The target is a predicted ribosomal protein from Clostridium.

Target sequence: MKNKFLGFIGLIKRAGKLLEGYNICEEKIKKNKVYFIVMCHDISENTWNKFLNYSNKYKIPIAKLSYSKEELGNAIGTKEIKVVGVADKNMGKKLYDLWQKEEKL

Starting nanobody, numbered sequentially along the chain: EVQLVESGGGVVQPGRSLRLSCAASEFTLSINPISWVRQAPGKGLEWIGDIYIAGITNYNPSLKSLVTISRDDSTNTLYLQMNSLRAEDTAIYYCAKQEVGFGPGFDLWGKGTLVTVSS

The two are predicted to dock like this:
């Protein structure tokens, strides 16, 4: 994998700081334990809107990626994943900065 | 360069409306929460409101009935519509990029545009 963004998500998982899936992300958002919310391109509108509202309410950065659920899943060693959260502030900032650079291109 | 540039300020009579613009360079407004903030002469900063991802707007409750924030993604431009202007609305108006989730406050400011409400 030569993509810095997806590679860093893999690193976050290996460090034990990646929250995987809708339910755990929602739970930890409400406890102020999430520093970046990341969703695949093919996320449903309902799910996107729900986490967007959480992002606005709790002031947590959020991204809808250009990567499919399968591409995001492959980055963390699963078949697919739709929603992940970063549970570490510094890693969240680094991943966010990487995403921001992609969106400028 | 990465920057925010405000425009549309000037002298306006009480009771009139004014629309301010904020143009962003080298970053995308639609994925970055941006606020309007003003500073009246001799006063501290007053948050007016913001526009969040996907067009969600949040307003200072004391100003909510007098202002509207909008965004044009095709021109990467943010707007502040102000109605029923009063002398107390005289201020320098800034747009500012929020440092979302990683620290308090703002990490990029425009230079501001002066609005003077005067008869």
């Amino acid at each position: 994998m030569k993509n810095k963004f997806l590679g860093f998500i893999g690193l976050i998982k290996r460090a034990g700081k990646l929250l995987e899936g809708y339910n755990i992300c929602e739970e930890k958002i409400k406890k102020n334990k999430v520093y970046f919310i990341v969703m695949c391109h093919d996320i449903s509108e309902n799910t996107w809107n729900k986490f967007l509202n959480y992002s606005n309410k709790y002031k947590i950065p959020i991204a809808k990626l250009s990567y499919s659920k399968e591409e995001l899943g492959n980055a963390i060693g699963t078949k697919e994943i739709k929603v992940v959260g970063v549970a570490d502030k510094n890693m969240g900032k680094k991943l966010y900065d990487l995403w921001q650079k992609e969106e400028k291109l | 360069e990465v920057q925010l540039v405000e425009s549309g300020g000037g002298v306006v009579q009480p009771g009139r409306s004014l629309r301010l613009s904020c143009a962003a360079s080298e970053f995308t407004l639609s994925i970055n929460p941006i606020s309007w903030v003003r500073q009246a002469p001799g006063k501290g900063l007053e948050w007016i409101g913001d526009i969040y991802i996907a067009g969600i707007t949040n307003y200072n409750p004391s100003l909510k009935s007098l202002v509207t924030i909008s965004r044009d993604d095709s021109t990467n431009t943010l707007y502040l519509q102000m109605n029923s202007l009063r002398a107390e609305d005289t201020a320098i108006y800034y747009c500012a990029k929020q440092e979302v989730g990683f620290g308090p406050g703002f990490d990029l400011w425009g230079k501001g545009t002066l609005v003077t409400v005067s008869s």

All structures and binding outcomes here are predictions from modelled complexes of target and binder, not measurements.

Replacing threonine 28 to arginine, asparagine 32 to glutamine and phenylalanine 102 to valine is likely detrimental to binding relative to the starting design, the initial reference. No reliable pose emerges. In the reference, binder Phe102 lies against target Tyr35, Pro61, Gly92, Lys93 and Tyr96, a patch that valine is probably too small to cover.

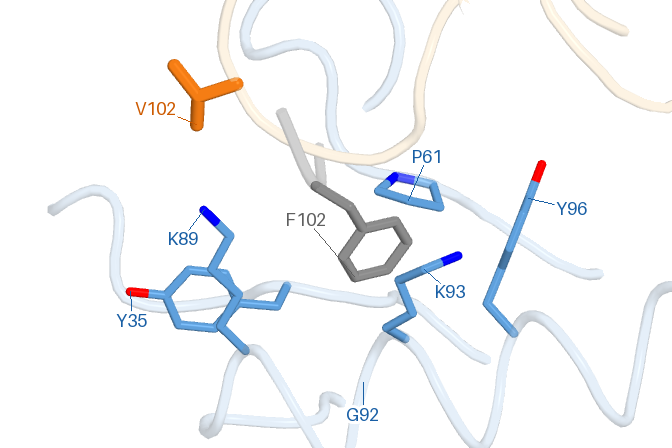
Phenylalanine 102 to valine on the reference pose, with the old side chain gray, the new one orange and target residues, including Tyr35, Pro61 and Tyr96, blue. Each close-up shows one of several predicted models, with close polar atoms joined by dashes; a bond that most other predictions lack is treated as absent in the text.

The variant with glutamate 26 to tyrosine, isoleucine 53 to alanine and asparagine 58 to glutamine shows reduced predicted binding. Its placement is uncertain, but alanine would plausibly give up much of binder Ile53's hydrophobic contact with target Trp48, Leu52 and Ile62.

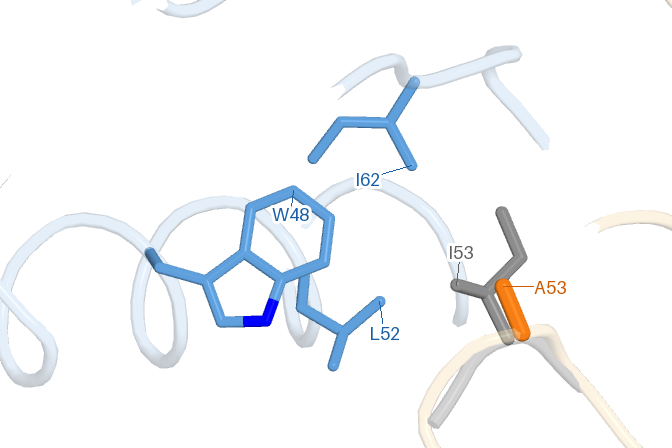
Isoleucine 53 to alanine on the reference pose, beside target Trp48, Leu52 and Ile62.

There is reason to expect that alanine 54 to phenylalanine, asparagine 58 to threonine and phenylalanine 102 to glutamate make binding neither stronger nor weaker. The binder adopts a different pose, with Phe54 on the very patch that Phe102 vacates, which suggests that this surface favors an aromatic ring. Glu102 only grazes target Lys57, and Thr58 has no steady partner. The reference stays.

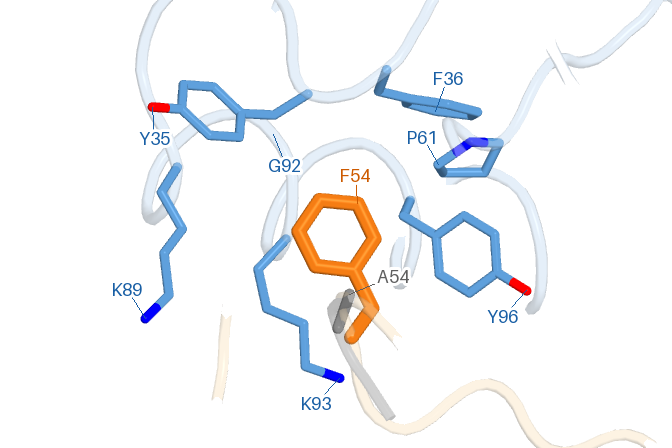
Alanine 54 to phenylalanine, with the old binder laid onto the new pose, near target Tyr35, Pro61 and Tyr96.

Phenylalanine 27 to histidine with isoleucine 31 to tyrosine yields a binder predicted to grip less firmly. The variant cannot be placed reliably. In the reference, binder Ile31 rests against target Trp99 and Glu103, where tyrosine may be too bulky. Binder Phe27 has no steady target contact but could support its loop.

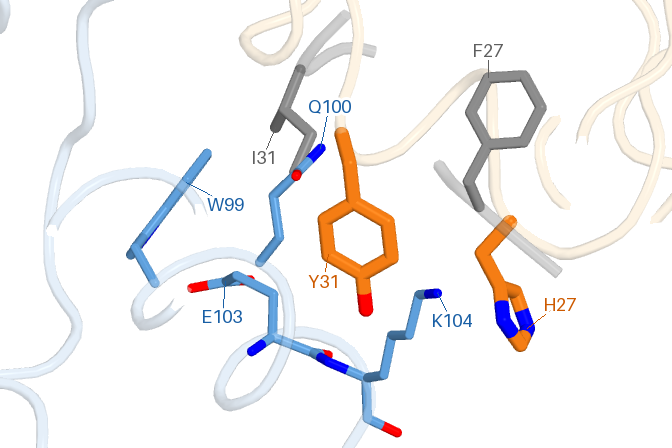
Isoleucine 31 to tyrosine and phenylalanine 27 to histidine, with target Trp99 and Glu103.

Isoleucine 31 to threonine with valine 100 to proline is likely detrimental to binding. The pose is unresolved. Threonine offers target Trp99 less nonpolar surface, and proline may distort CDR3 where binder Val100 meets target Lys59, Ile60 and Pro61.

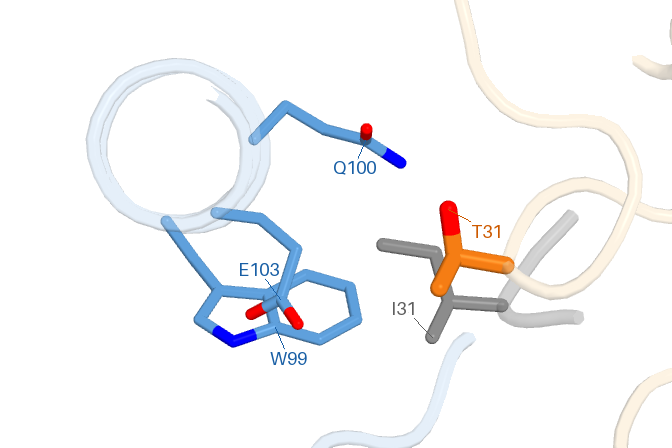
Isoleucine 31 to threonine, near target Trp99, Gln100 and Glu103.

The variant with phenylalanine 27 to tryptophan, tyrosine 52 to histidine and phenylalanine 102 to leucine shows reduced computed binding. It has no dependable pose. Binder Tyr52 in the reference hydrogen-bonds to both the backbone and side chain of target Ser55, which the shorter histidine may not reach. The ring at binder position 102 is also gone.

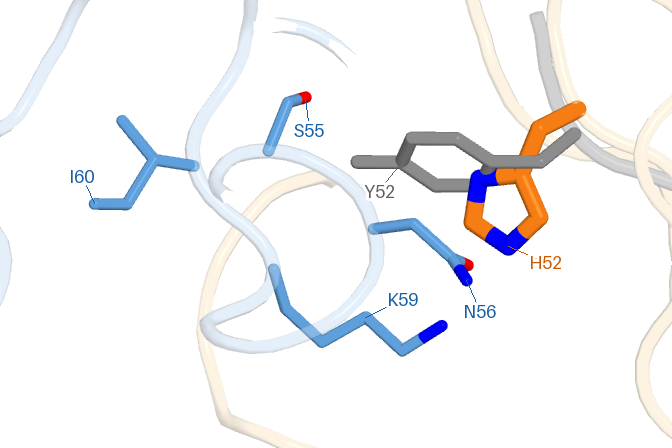
Tyrosine 52 to histidine on the reference pose, beside target Ser55 and Asn56.

Tyrosine 52 to arginine, asparagine 58 to tyrosine and phenylalanine 102 to glycine can be expected to make binding weaker. Two interface rings are removed, as is the binder amide that hydrogen-bonds to target Asn56. With no settled pose, their separate costs are unknown.

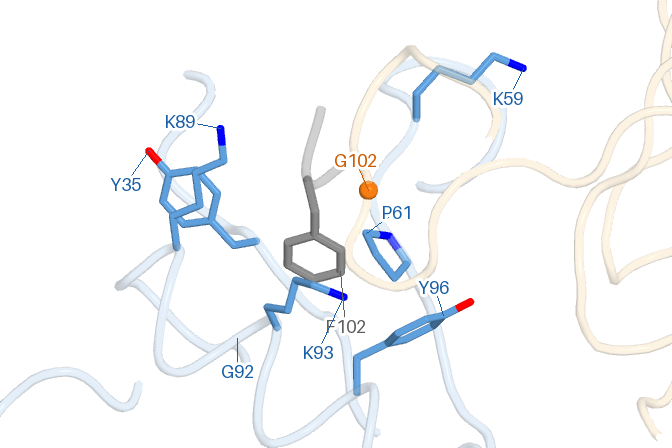
Phenylalanine 102 to glycine on the reference pose, near target Tyr35, Pro61 and Tyr96.

Isoleucine 31 to arginine, tyrosine 52 to histidine and glycine 101 to aspartate yield a binder modelled to grip less firmly. Its position is uncertain. The replacements put a charge where binder Ile31 meets target Trp99, and may disturb the backbone hydrogen bond between binder Gly101 and target Lys59.

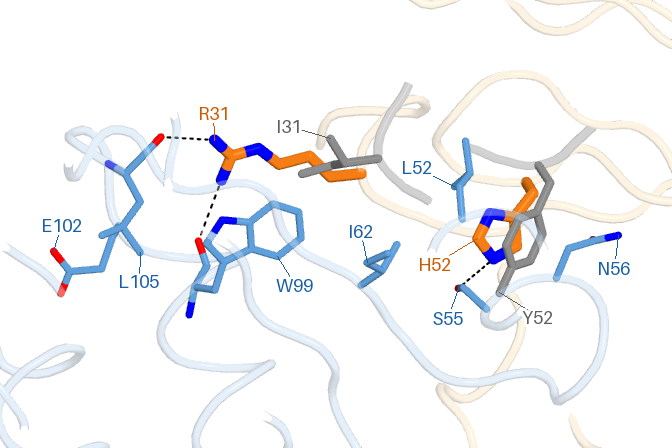
Isoleucine 31 to arginine and tyrosine 52 to histidine, with target Ser55, Asn56 and Trp99.

Glycine 101 to aspartate with phenylalanine 102 to methionine is likely harmful to binding. No trustworthy complex results. Aspartate may sit poorly near target Pro61, and flexible methionine may be a poor substitute for a flat ring.

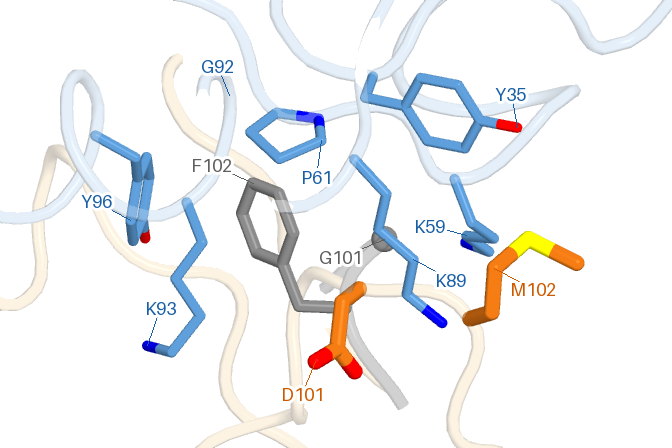
Phenylalanine 102 to methionine and glycine 101 to aspartate on the reference pose, near target Tyr35, Lys59 and Pro61.

The variant with asparagine 32 to tyrosine and phenylalanine 102 to methionine shows reduced predicted binding. Again the pose is unclear. Besides lacking the Phe102 ring, the binder probably loses the hydrogen bonds from its Asn32 to target Tyr96 and Gln100.

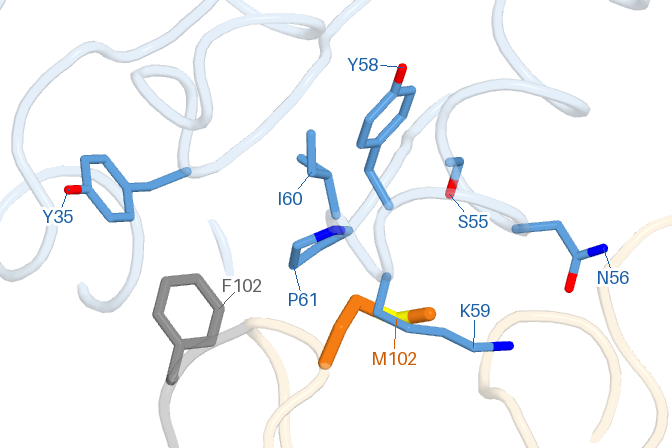
Phenylalanine 102 to methionine on the reference pose, with target Tyr35, Lys59 and Pro61.

There is reason to expect that tyrosine 52 to leucine, alanine 54 to proline and asparagine 58 to histidine make binding weaker. The new contacts cannot be established, but leucine has no hydroxyl to offer target Ser55, and proline may bend CDR2 beside target Leu52.

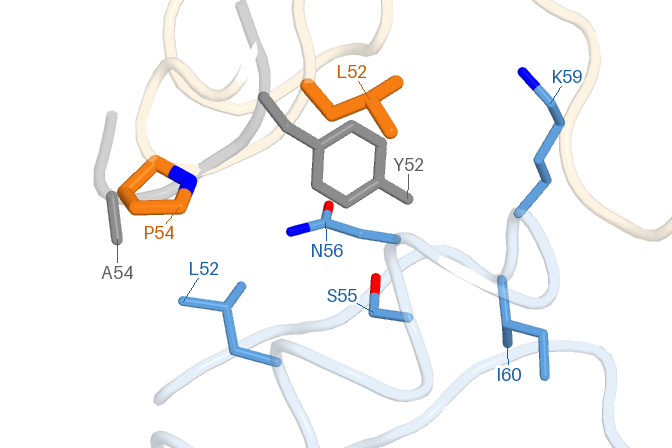
Tyrosine 52 to leucine and alanine 54 to proline, near target Leu52, Ser55 and Asn56.

Glutamine 98 to glutamate with glycine 101 to valine yields a binder predicted to grip more firmly, and both replacements enter the reference. Binder position 101 trades its backbone hydrogen bond with target Lys59 for contact with target Pro61, Lys89 and Lys93. Binder Phe102 gains target Asn90 while losing Pro61 and Gly92. Position 98 has no steady contact before or after, so valine's added surface is a plausible cause, though it is not tested alone.

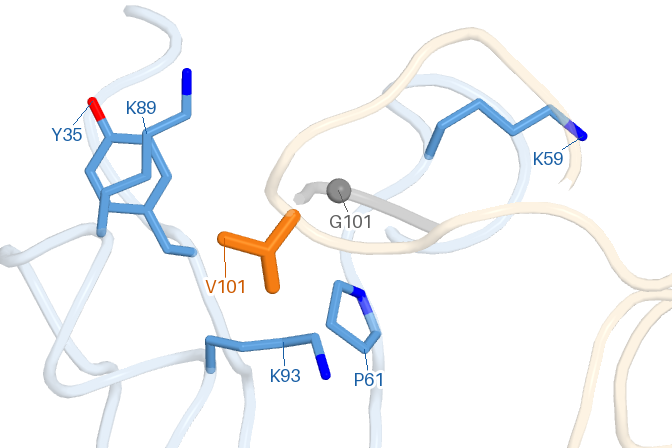
Glycine 101 to valine, among target Lys59, Pro61, Lys89 and Lys93.

Isoleucine 56 to valine, valine 101 to proline and phenylalanine 106 to tyrosine are likely very detrimental to binding relative to the new reference. No clear pose is found. Proline may constrain CDR3 unfavorably, and shortening binder Ile56 may reduce contact with target Leu52.

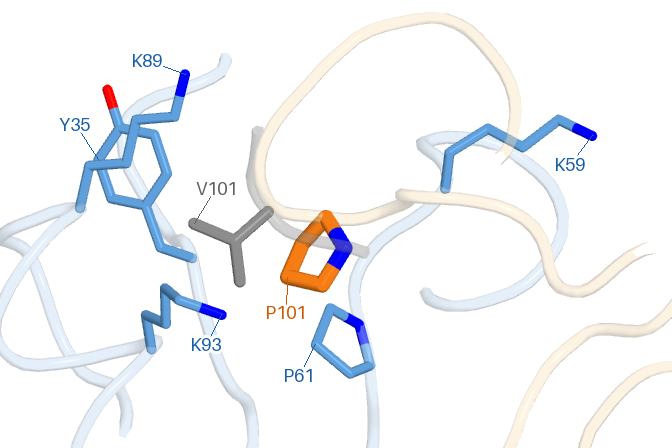
Valine 101 to proline, near target Pro61, Lys89 and Lys93.

The variant with threonine 28 to tryptophan, aspartate 50 to glutamate and valine 100 to aspartate shows greatly reduced predicted binding. Its geometry is uncertain. A charge replaces binder Val100, which touches target Pro61 and Tyr96, and would probably be costly to bury. Lengthening binder Asp50 could also upset its salt bridge with target Lys59.

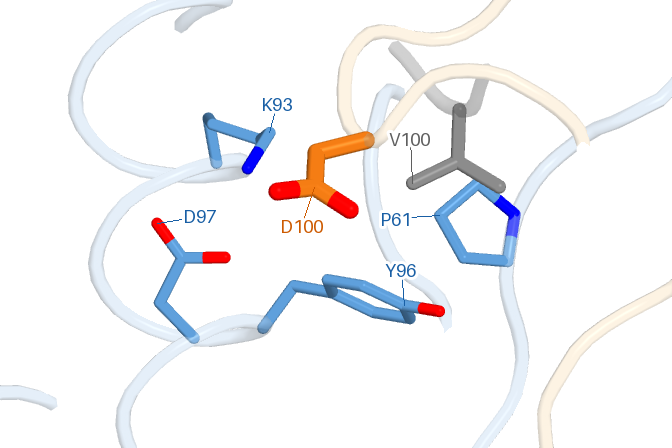
Valine 100 to aspartate on the reference pose, beside target Pro61 and Tyr96.

Tyrosine 52 to glutamine with isoleucine 56 to tyrosine can be expected to make binding much weaker. The complex is not reliably modelled. Glutamine lacks the ring that lies along target Ser55 and Asn56, and the new tyrosine may crowd target Leu52.

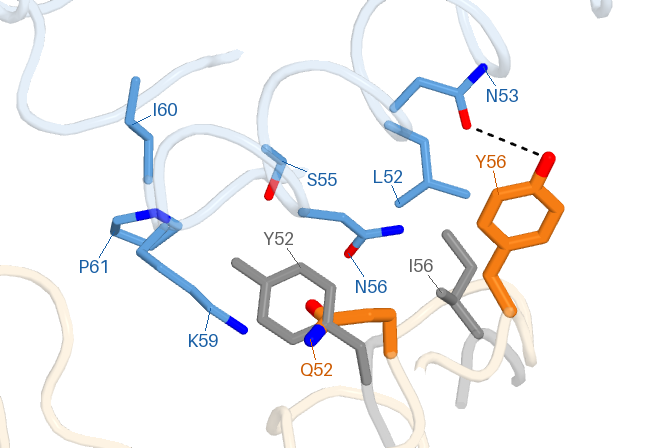
Tyrosine 52 to glutamine and isoleucine 56 to tyrosine, near target Leu52, Ser55 and Asn56.

Glutamate 26 to tyrosine, tyrosine 52 to tryptophan and valine 101 to leucine yield a binder predicted to grip far more firmly, which becomes the reference. Binder Trp52 keeps the hydrogen bonds to target Ser55 and reaches Lys59, though the bond to the Ile60 backbone goes. Binder Leu101 contacts target Tyr35, Pro61 and Lys93 and makes a backbone hydrogen bond to Lys89. Binder Tyr26, like the glutamate before it, only brushes target Lys104.

Elsewhere, binder Ile31 gains a backbone hydrogen bond to target Gln100, binder Ala54 meets target Trp48, and binder Ile53 exchanges target Leu52 for Pro61. Together the gains apparently outweigh the loss of the salt bridge between binder Asp50 and target Lys59.

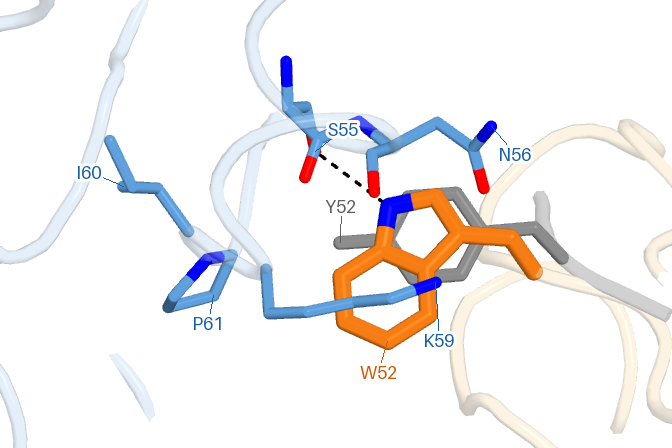
Tyrosine 52 to tryptophan, beside target Ser55, Asn56 and Lys59.

Proline 33 to phenylalanine, tryptophan 52 to tyrosine and leucine 101 to valine are likely beneficial for binding, and all are carried forward. Where binder Pro33 only skims target Tyr96, Phe33 lies against target Asn56 and Lys59. Binder Tyr52 hydrogen-bonds to target Ser55 and the Ile62 backbone, while binder Val101 touches target Tyr35 and Ile60 and pairs its backbone with that of Lys59. That lysine also gains salt bridges with binder Asp50 and Glu98, although binder Ile31 loses target Gln100. Positions 52 and 101 now match the earlier Glu98 and Val101 reference, so the advantage over that design lies with Phe33 and Tyr26 together, and the contacts point to Phe33.

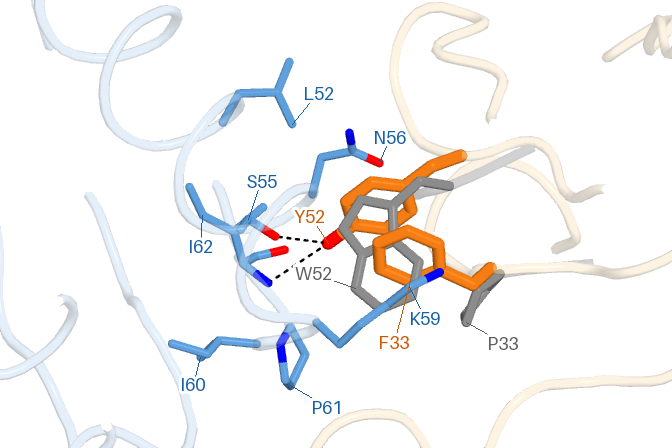
Tryptophan 52 to tyrosine and proline 33 to phenylalanine, with target Ser55, Asn56, Lys59 and Ile62.

The variant with isoleucine 31 to threonine and valine 101 to proline shows greatly reduced computed binding. Binder Thr31 keeps target Trp99 and hydrogen-bonds to Gln100 but loses Glu103. Binder Pro101 touches target Tyr35 and Pro61 without the backbone bond to Lys59, and binder Val100 loses target Pro61. Favored variants have also lacked that bond, so proline's rigidity or threonine's smaller nonpolar surface may matter more.

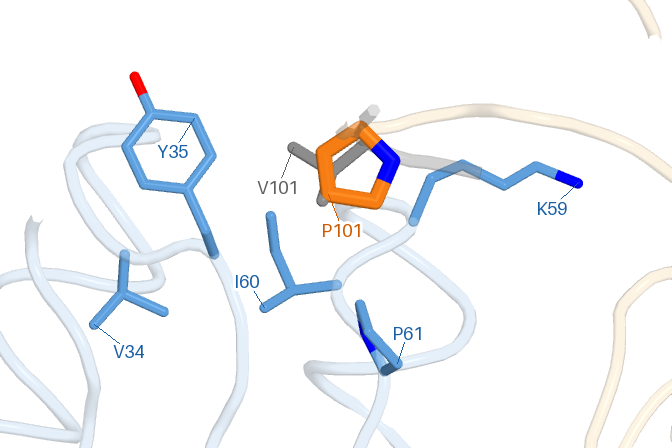
Valine 101 to proline, near target Tyr35, Lys59, Ile60 and Pro61.

The best design overall carries glutamate 26 to tyrosine, proline 33 to phenylalanine, glutamine 98 to glutamate and glycine 101 to valine, and is predicted to bind far better than the start.

Final sequence: EVQLVESGGGVVQPGRSLRLSCAASYFTLSINFISWVRQAPGKGLEWIGDIYIAGITNYNPSLKSLVTISRDDSTNTLYLQMNSLRAEDTAIYYCAKEEVVFGPGFDLWGKGTLVTVSS

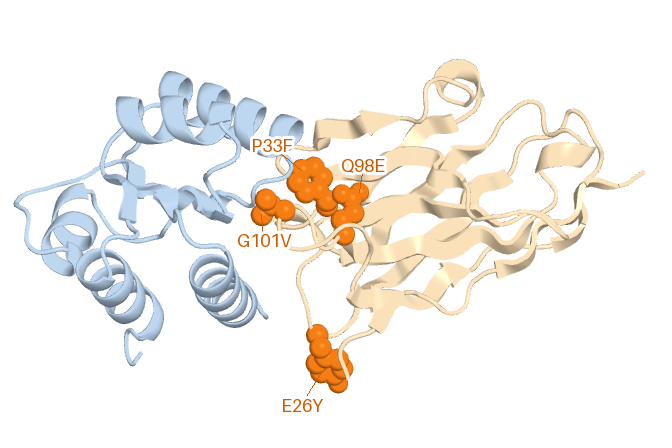
The whole final complex, with the target pale blue, the binder pale orange and side chains that differ from the start as orange spheres.

The predictions favor a binder with a hydrophobic CDR3 tip: phenylalanine at 102 for the target patch around Tyr35, Pro61 and Tyr96, valine at 100, and valine or leucine at 101. Along target Ser55, Asn56 and Lys59, they favor a large hydrogen-bonding aromatic at binder position 52, either tyrosine or tryptophan. The best design pairs Tyr52 with Phe33 and offers the acidic Asp50 and Glu98 to target Lys59.

Around this core, binder isoleucines 31, 53 and 56 cover target Trp99, Trp48 and Leu52. Short amides supply hydrogen bonds, from binder Asn32 to target Tyr96 and Gln100 and from binder Asn58 to target Asn56. The predictions disfavor variants with proline or aspartate at 100 or 101, a smaller or nonaromatic residue at 52, or a replacement for Ile31, as well as those that lose the ring at 102 without another taking its place. Every variant combines replacements, so each single-position preference remains an inference.